Side-chain preferences of a minibinder against an archaeal DUF531 protein

An arginine in a loop near the amino terminus marked the site studied on this archaeal DUF531 domain-containing protein. Around it lay strand residues and several helical segments, which together offered charged, polar and hydrophobic surfaces.

The target sequence was: MRGRITIALYNSYDPNKFREPHRRVIARTGDLAMAFGMNLALLGFPIPEDVKTPVEIAEWVAGTTSIGSHGDYFVELAEKGRFNKFPYPSKGFPPQLGEPILTTSKPDEKKRASVNDVAEMVKSGKSILLVFGIGPNGVPKDVAAIPKYHMDVTNGGGFSLETCTALGAVCGALSSKLDQ

The starting 94-residue minibinder was: MSESEKLELKLLKELKKEAIEVAKEYMKEKKKGNLKKAEKIMKEFISKHSLLFMQKTEEEVKKIFDEQVEEAPEEDREDVKEALEDFRKFIFGN

A model of the two together, with the target as the first chain:
């Protein structure tokens, strides 16, 4: 009955080299996706060409010591078919992943959707793609303009949250509304 | 037909090319007691088709799998049904 929820991480860090901030955010997001029954999509991450399948990618990321035991959840997510990589969304977001919703503390007010609004979409059977930028600058303006909806988890609180903090807040808030 | 619908059909065709045979291979190993090998067959299939499974609800996957059971040779249907039910529970179980 409910739609699917995919967390999309948009790479606004180094587009060419896979670095520690990439590893850290993936590991933590993998935990959240497993815990809350969500999928994970990586948009524009610089994964080596010879690491091709979702499980290979997850094992490659998990094989670094910087994410510790959290890598086990990420591998499990991939094994369950709830993880993949995608190119930068130059032609729009992958439509098979659902309605893109930009997470931002600075929403375009014409596009504002509350956490309750988003939860009602999911309850109605609509799949959604929750877009997070990984880095202080978030997603570029031309990419931020693509989603029809902007969701501010602080509901006008006006604070820009660090990515992993925002991920936790959004996952928790949305899950709480879906359990009602 | 939209680009999204064309992609969905392509992904479904790719899954249908192998689903029955993978289900039979899974059951062959499961019946031998080779549970780790059976699990590996399942996980590789599920991961390979993640683009389809990430979009589909559990109800939609069940429908796709039930159609594959009906398309299987009669002698294989019980095995294929068991395998695909195991696969669905693994995809959507936490």
């Amino acid at each position: 009955m409910r739609g699917r929820i995919t967390i999309a991480l948009y790479n606004s860090y180094d587009p060419n080299k896979f670095r520690e901030p990439h590893r850290r955010v993936i590991a933590r997001t993998g935990d959240l996706a497993m815990a809350f029954g969500m999928n994970l999509a990586l948009l524009g991450f610089p994964i080596p060409e010879d690491v091709k399948t979702p499980v290979e990618i997850a094992e490659w990321v998990a094989g670094t010591t910087s994410i510790g035991s959290h890598g086990d959840y990420f591998v499990e997510l991939a094994e369950k078919g709830r993880f993949n990589k995608f190119p930068y969304p130059s032609k729009g977001f992958p439509p098979q992943l659902g309605e893109p919703i930009l997470t931002t503390s600075k929403p375009d007010e014409k596009k504002r959707a509350s956490v309750n609004d988003v939860a009602e979409m999911v309850k109605s059977g609509k799949s959604i793609l929750l877009v997070f930028g990984i880095g202080p600058n978030g997603v570029p303006k031309d990419v931020a303009a693509i989603p029809k909806y902007h969701m501010d988890v602080t509901n006008g609180g006006g604070f820009s949250l660090e990515t992993c903090t925002a991920l936790g807040a959004v996952c928790g808030a949305l899950s709480s509304k879906l359990d009602q | 037909m939209s680009e999204s619908e064309k992609l969905e059909l392509k992904l479904l065709k790719e899954l249908k090319k192998e689903a029955i045979e993978v289900a039979k291979e899974y059951m062959k190993e499961k019946k031998k007691g080779n549970l780790k090998k059976a699990e590996k067959i399942m996980k590789e299939f599920i991961s390979k088709h993640s683009l389809l499974f990430m979009q589909k609800t559990e109800e939609e996957v069940k429908k796709i799998f039930d159609e594959q059971v009906e398309e299987a040779p009669e002698e294989d249907r019980e095995d294929v049904k068991e395998a695909l039910e195991d696969f669905r529970k693994f995809i959507f179980g936490n």

Every judgement of binding came from a computed assessment of a modelled structure, and nothing was measured. In the starting complex, the binder's second helix lay across the site, its end and the following loop forming backbone hydrogen bonds with that arginine, Arg4. The first helix met target Pro95 and Gln96, and the fourth met target Arg4, Glu79 and Lys80. Each variant was built on, and compared with, the best design so far, termed the working design.

The substitution S47I scored below the starting design. Binder Ser47, in the second helix, had only grazed target Pro54, Val55, Ala78 and Glu79, whereas isoleucine rested against all but Ala78. Added hydrophobic contact was apparently not enough here, and serine was retained.

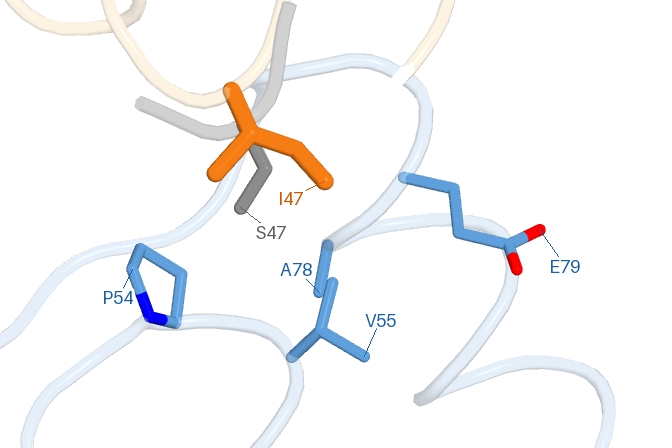
S47I is shown with the old side chain in gray, the new one in orange, and target Pro54, Val55, Ala78 and Glu79 in blue. The close-ups each come from a single predicted structure, whose polar contacts are dashed; the text counts only contacts that most of the models share.

With K43Y/S47Y, predicted binding was far weaker. Binder Lys43, also in the second helix, had formed a salt bridge with target Glu79, and the variant could not be placed reliably on the target. Either the lost charge pair or the bulk of two aromatic rings might have been responsible.

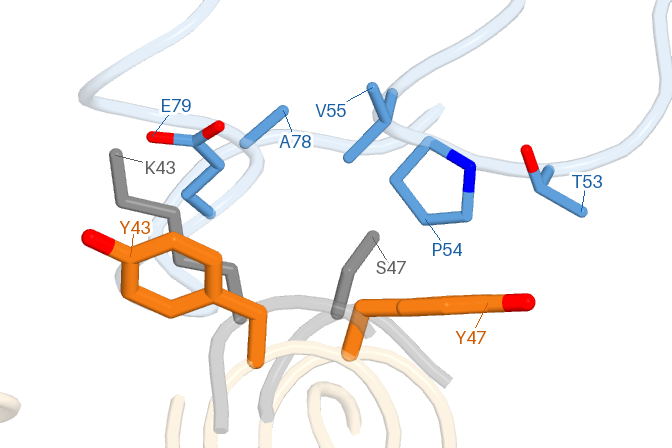
K43Y/S47Y is shown beside target Thr53, Pro54, Val55, Ala78 and Glu79.

K56D left predicted binding essentially unchanged and was not adopted. This binder loop residue hydrogen-bonded to target Arg4 through its backbone both before and after, which probably explained why reversing the side-chain charge mattered so little.

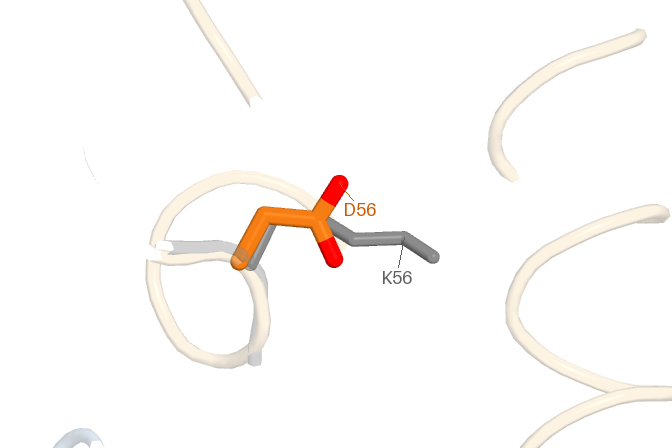
K56D is shown with no target residue near enough to be drawn.

The variant S47L/I91D underperformed in silico. Leucine lay against target Pro54 and Val55, while position 91, in the binder's fourth helix, remained at the fringe of the interface. Elsewhere, binder Ser50 and Leu51 lost their contacts with target Asn84, as did binder Met54 with target Phe83. The result resembled that of S47I, although the aspartate might also have contributed.

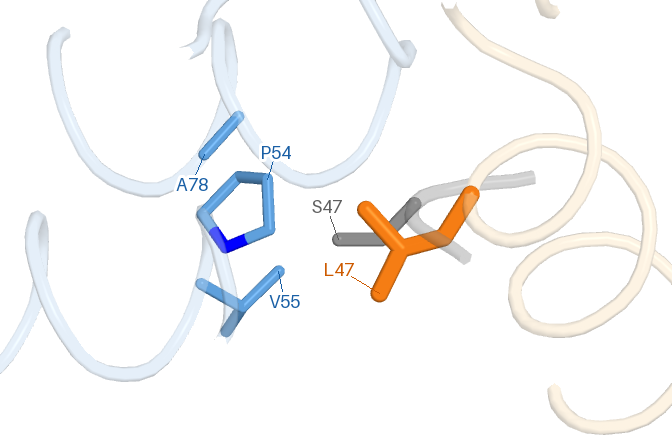
S47L is shown with target Pro54, Val55 and Ala78.

S50N was predicted to boost binding and entered the working design. In the second helix, binder Ser50 had touched target Gly81 and hydrogen-bonded to the target strand residue Asn84. Asparagine preserved both interactions and also packed against Asn84, suggesting that the longer amide filled this polar space better.

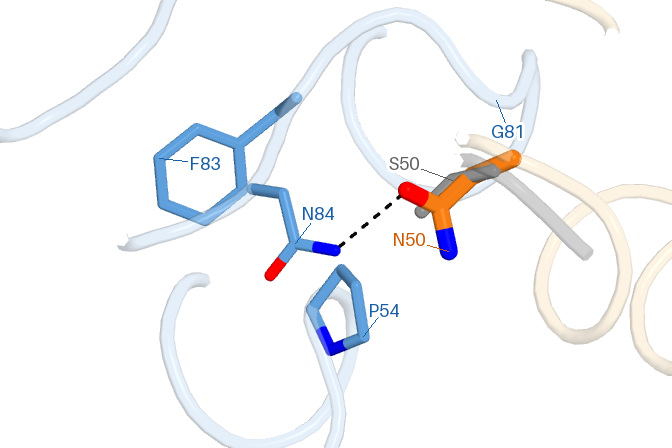
S50N is shown among target Pro54, Gly81, Phe83 and Asn84.

For S47K/L51Y, the predicted effect was strongly negative. Binder Leu51 had supplied a hydrophobic contact from the second helix to target Phe86, but the variant gave no dependable bound arrangement. Tyrosine may have crowded that contact, or lysine may have suited the surface near target Val55 poorly.

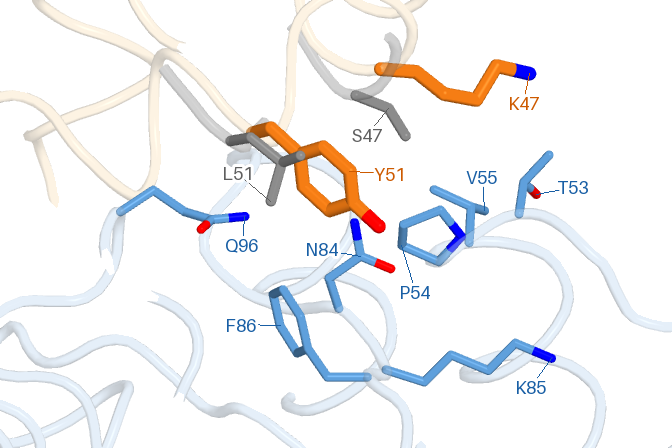
S47K/L51Y is shown with target residues including Pro54, Val55, Asn84 and Phe86.

Q55T/F92Y scored below the working design. At the end of the binder's second helix, threonine kept the contact with target Gln96, reached target Leu97 and formed a backbone hydrogen bond to target Ser127. In the fourth helix, tyrosine lay against target Arg4 as phenylalanine had. However, binder Phe53 and Lys56 both lost their backbone hydrogen bonds to Arg4, which plausibly outweighed the gains.

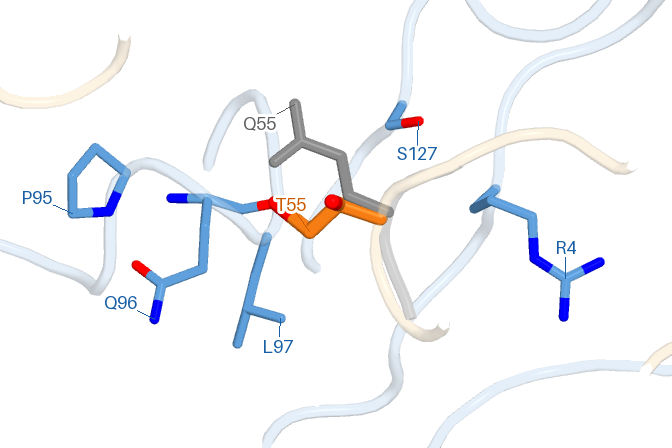
Q55T is shown with target Arg4, Pro95, Gln96, Leu97 and Ser127.

The pair I46E/M54I was predicted to diminish binding greatly, and its position on the target was uncertain. Within the second helix, binder Ile46 had leaned on target Lys80, while binder Met54 had nestled among target Asn39, Arg82, Phe83 and Leu97, its backbone bonded to Asn39. Branched isoleucine may have lacked methionine's flexible reach, though its effect could not be separated from that of the new charge.

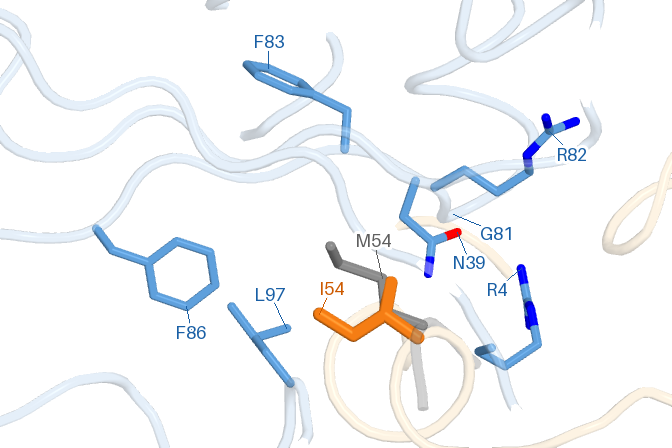
M54I is laid onto the earlier design's pose, among target residues including Asn39, Arg82, Phe83 and Leu97.

F53Y/K56R underperformed severely in silico. Both original binder residues had engaged target Arg4 through the backbone, and no trustworthy complex emerged for the variant. An added hydroxyl on the second helix, or an arginine near the target's own, might have been unfavorable, but the backbone contacts alone did not explain the loss.

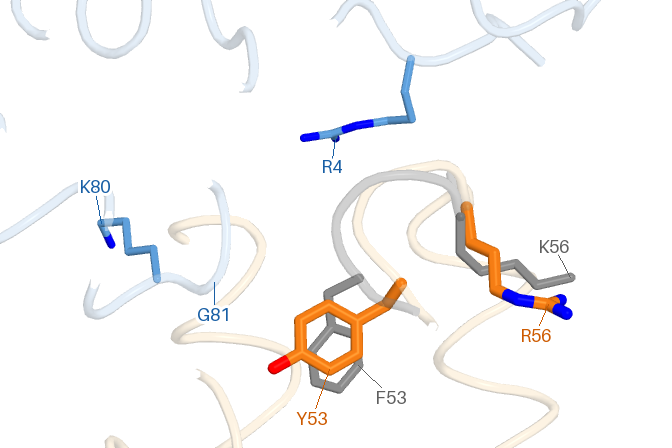
F53Y/K56R is shown near target Arg4, Lys80 and Gly81.

With E18D/S47Q, predicted binding was stronger, and both substitutions were carried forward. Binder position 18, in the first helix, had no persistent target contact in either form. Unlike serine, Gln47 settled against target Thr53, Pro54 and Val55, hydrogen-bonding to Thr53 and the Val55 backbone. Binder Asn50 meanwhile exchanged its packing against target Gly81 for hydrogen bonds to the backbones of Gly81 and Phe83. Glutamine's polar tip was the likelier cause, although it was not tested alone.

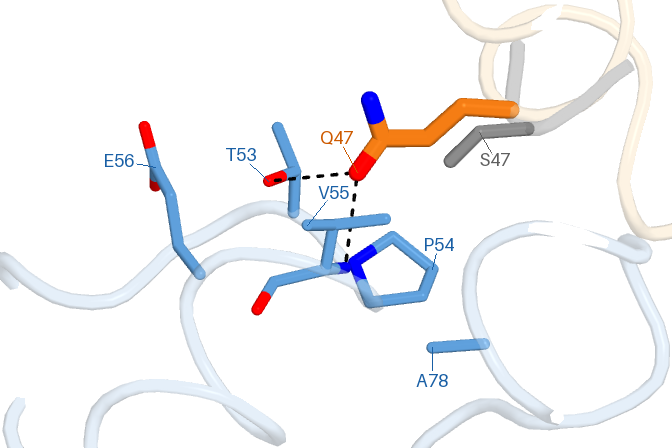
S47Q is shown beside target Thr53, Pro54, Val55, Glu56 and Ala78.

Q55A/K56Y outperformed the working design in silico and replaced it. Alanine still touched target Gln96, and tyrosine maintained the backbone bond to target Arg4. The new contacts appeared in the first helix, where binder Ser4 packed against target Pro95 and hydrogen-bonded to its backbone. The pair may therefore have acted indirectly, by adjusting how the binder sat.

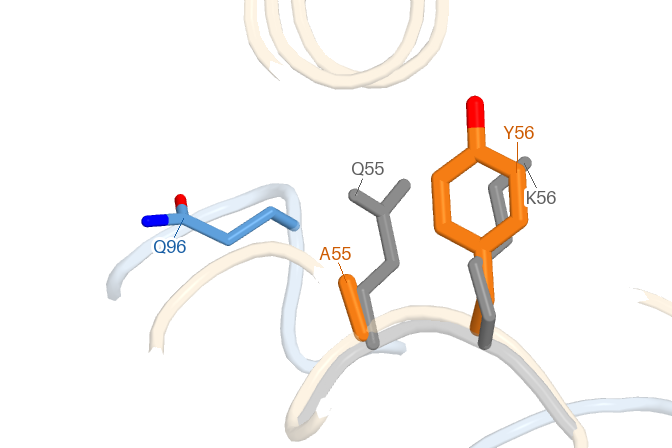
Q55A/K56Y is shown with target Gln96.

The single substitution F53R scored far below the working design, and modelling found no convincing placement for it. Although the only steady target contact of binder Phe53 had been its backbone bond to Arg4, the side chain evidently mattered. The ring may have supported the binder's own fold, and a positive charge may have been unwelcome near target Arg4, Lys80 and Arg82.

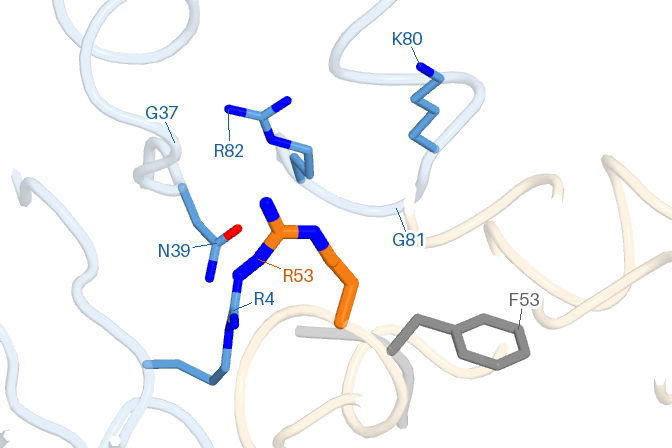
F53R is shown among target residues including Arg4, Asn39, Lys80 and Arg82.

A55S/Y56I scored about level with the working design, which was kept. The contact with target Gln96 and the backbone bond to target Arg4 both persisted, consistent with some freedom of side chain at these two binder positions.

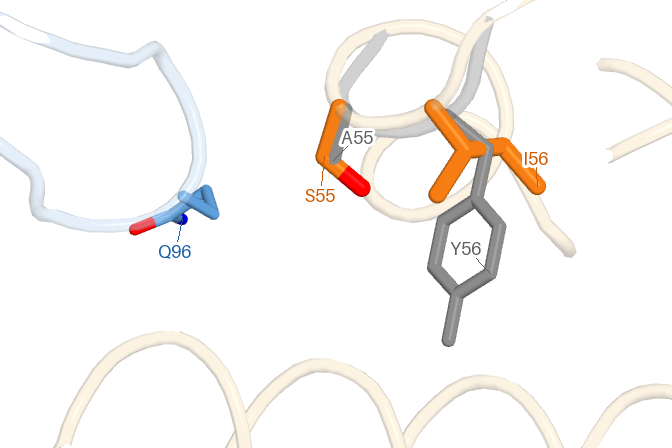
A55S/Y56I is shown with target Gln96.

For F53E/I91A, predicted binding was much weaker. Glutamate retained the backbone bond to target Arg4, while alanine lost isoleucine's faint contacts with target Lys80 and Arg82. The binder shifted: its Ser4 left target Pro95, its Lys43 no longer packed against target Glu79, and, despite new first-helix contacts, its Lys10 approached the like-charged target Lys91. Since variants with either charge at binder position 53 fared poorly, loss of phenylalanine was a plausible shared cause, though I91A could have contributed.

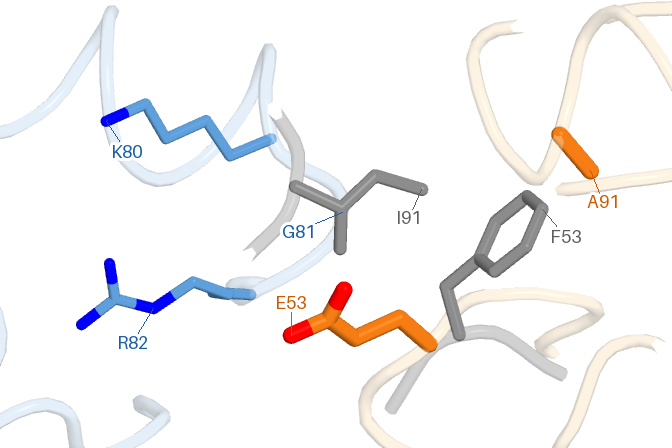
F53E/I91A is shown near target Lys80, Gly81 and Arg82.

F90H had a negative predicted effect. In the fourth helix, binder Phe90 had covered target Glu79 and Lys80. Histidine kept the packing and backbone bond with Lys80 but traded packing against Glu79 for a hydrogen bond to its backbone. The larger, nonpolar ring probably better matched the aliphatic stems of these charged residues.

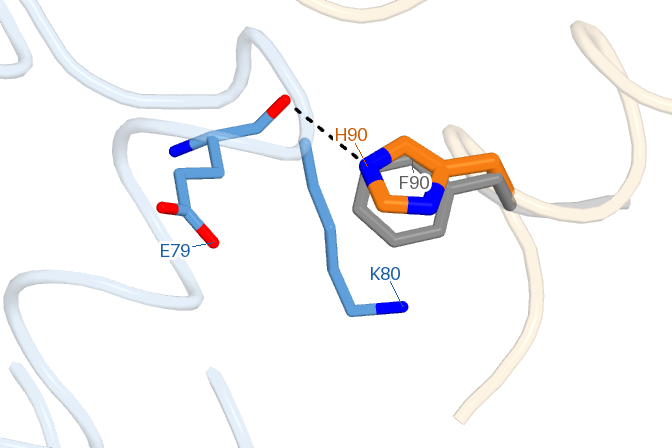
F90H is shown beside target Glu79 and Lys80.

Q47D made no appreciable difference to predicted binding, so glutamine stayed. Aspartate preserved the packing and hydrogen bond with target Val55 and bonded to target Thr53, which glutamine no longer did in the working design. Binder Asn50 lost its bond to the target Gly81 backbone, perhaps offsetting that gain.

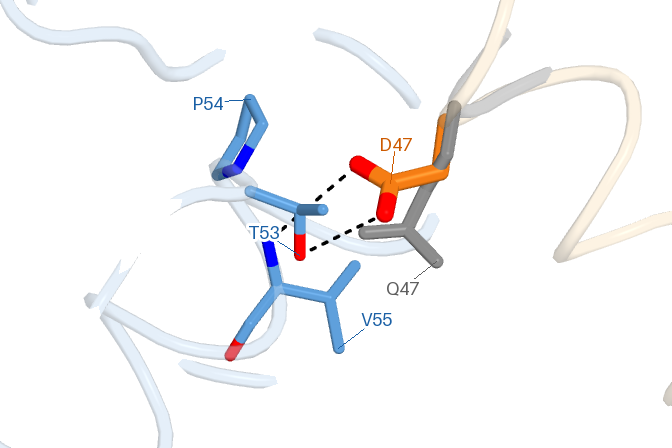
Q47D is shown with target Thr53, Pro54 and Val55.

The best design overall carried E18D/S47Q/S50N/Q55A/K56Y. It scored far above the starting design, and its interface was modelled with confidence.

Its sequence was: MSESEKLELKLLKELKKDAIEVAKEYMKEKKKGNLKKAEKIMKEFIQKHNLLFMAYTEEEVKKIFDEQVEEAPEEDREDVKEALEDFRKFIFGN

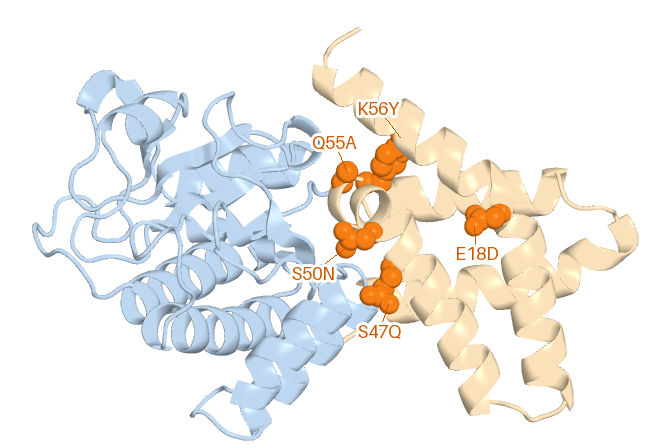
The final complex is shown with the target in pale blue, the binder in pale orange, and side chains that differ from the start as orange spheres.

Taken together, the predictions favored a second helix that combined hydrogen bonding with nonpolar packing. They preferred glutamine or aspartate at binder position 47, facing the target Val55 backbone, and asparagine at 50, facing target Gly81, Phe83 and Asn84. They supported keeping binder Phe53, beside target Arg4, and binder Phe90, over target Glu79 and Lys80. Binder Lys43, Ile46, Leu51 and Met54 also appeared worth keeping, although each was changed only in a pair. Small residues suited binder position 55, and 56 accepted varied side chains while its backbone held target Arg4. The predictions disfavored hydrophobic residues at binder position 47, charged or more polar replacements for Phe53, histidine at 90, and changes that broke the backbone hydrogen bonds to Arg4.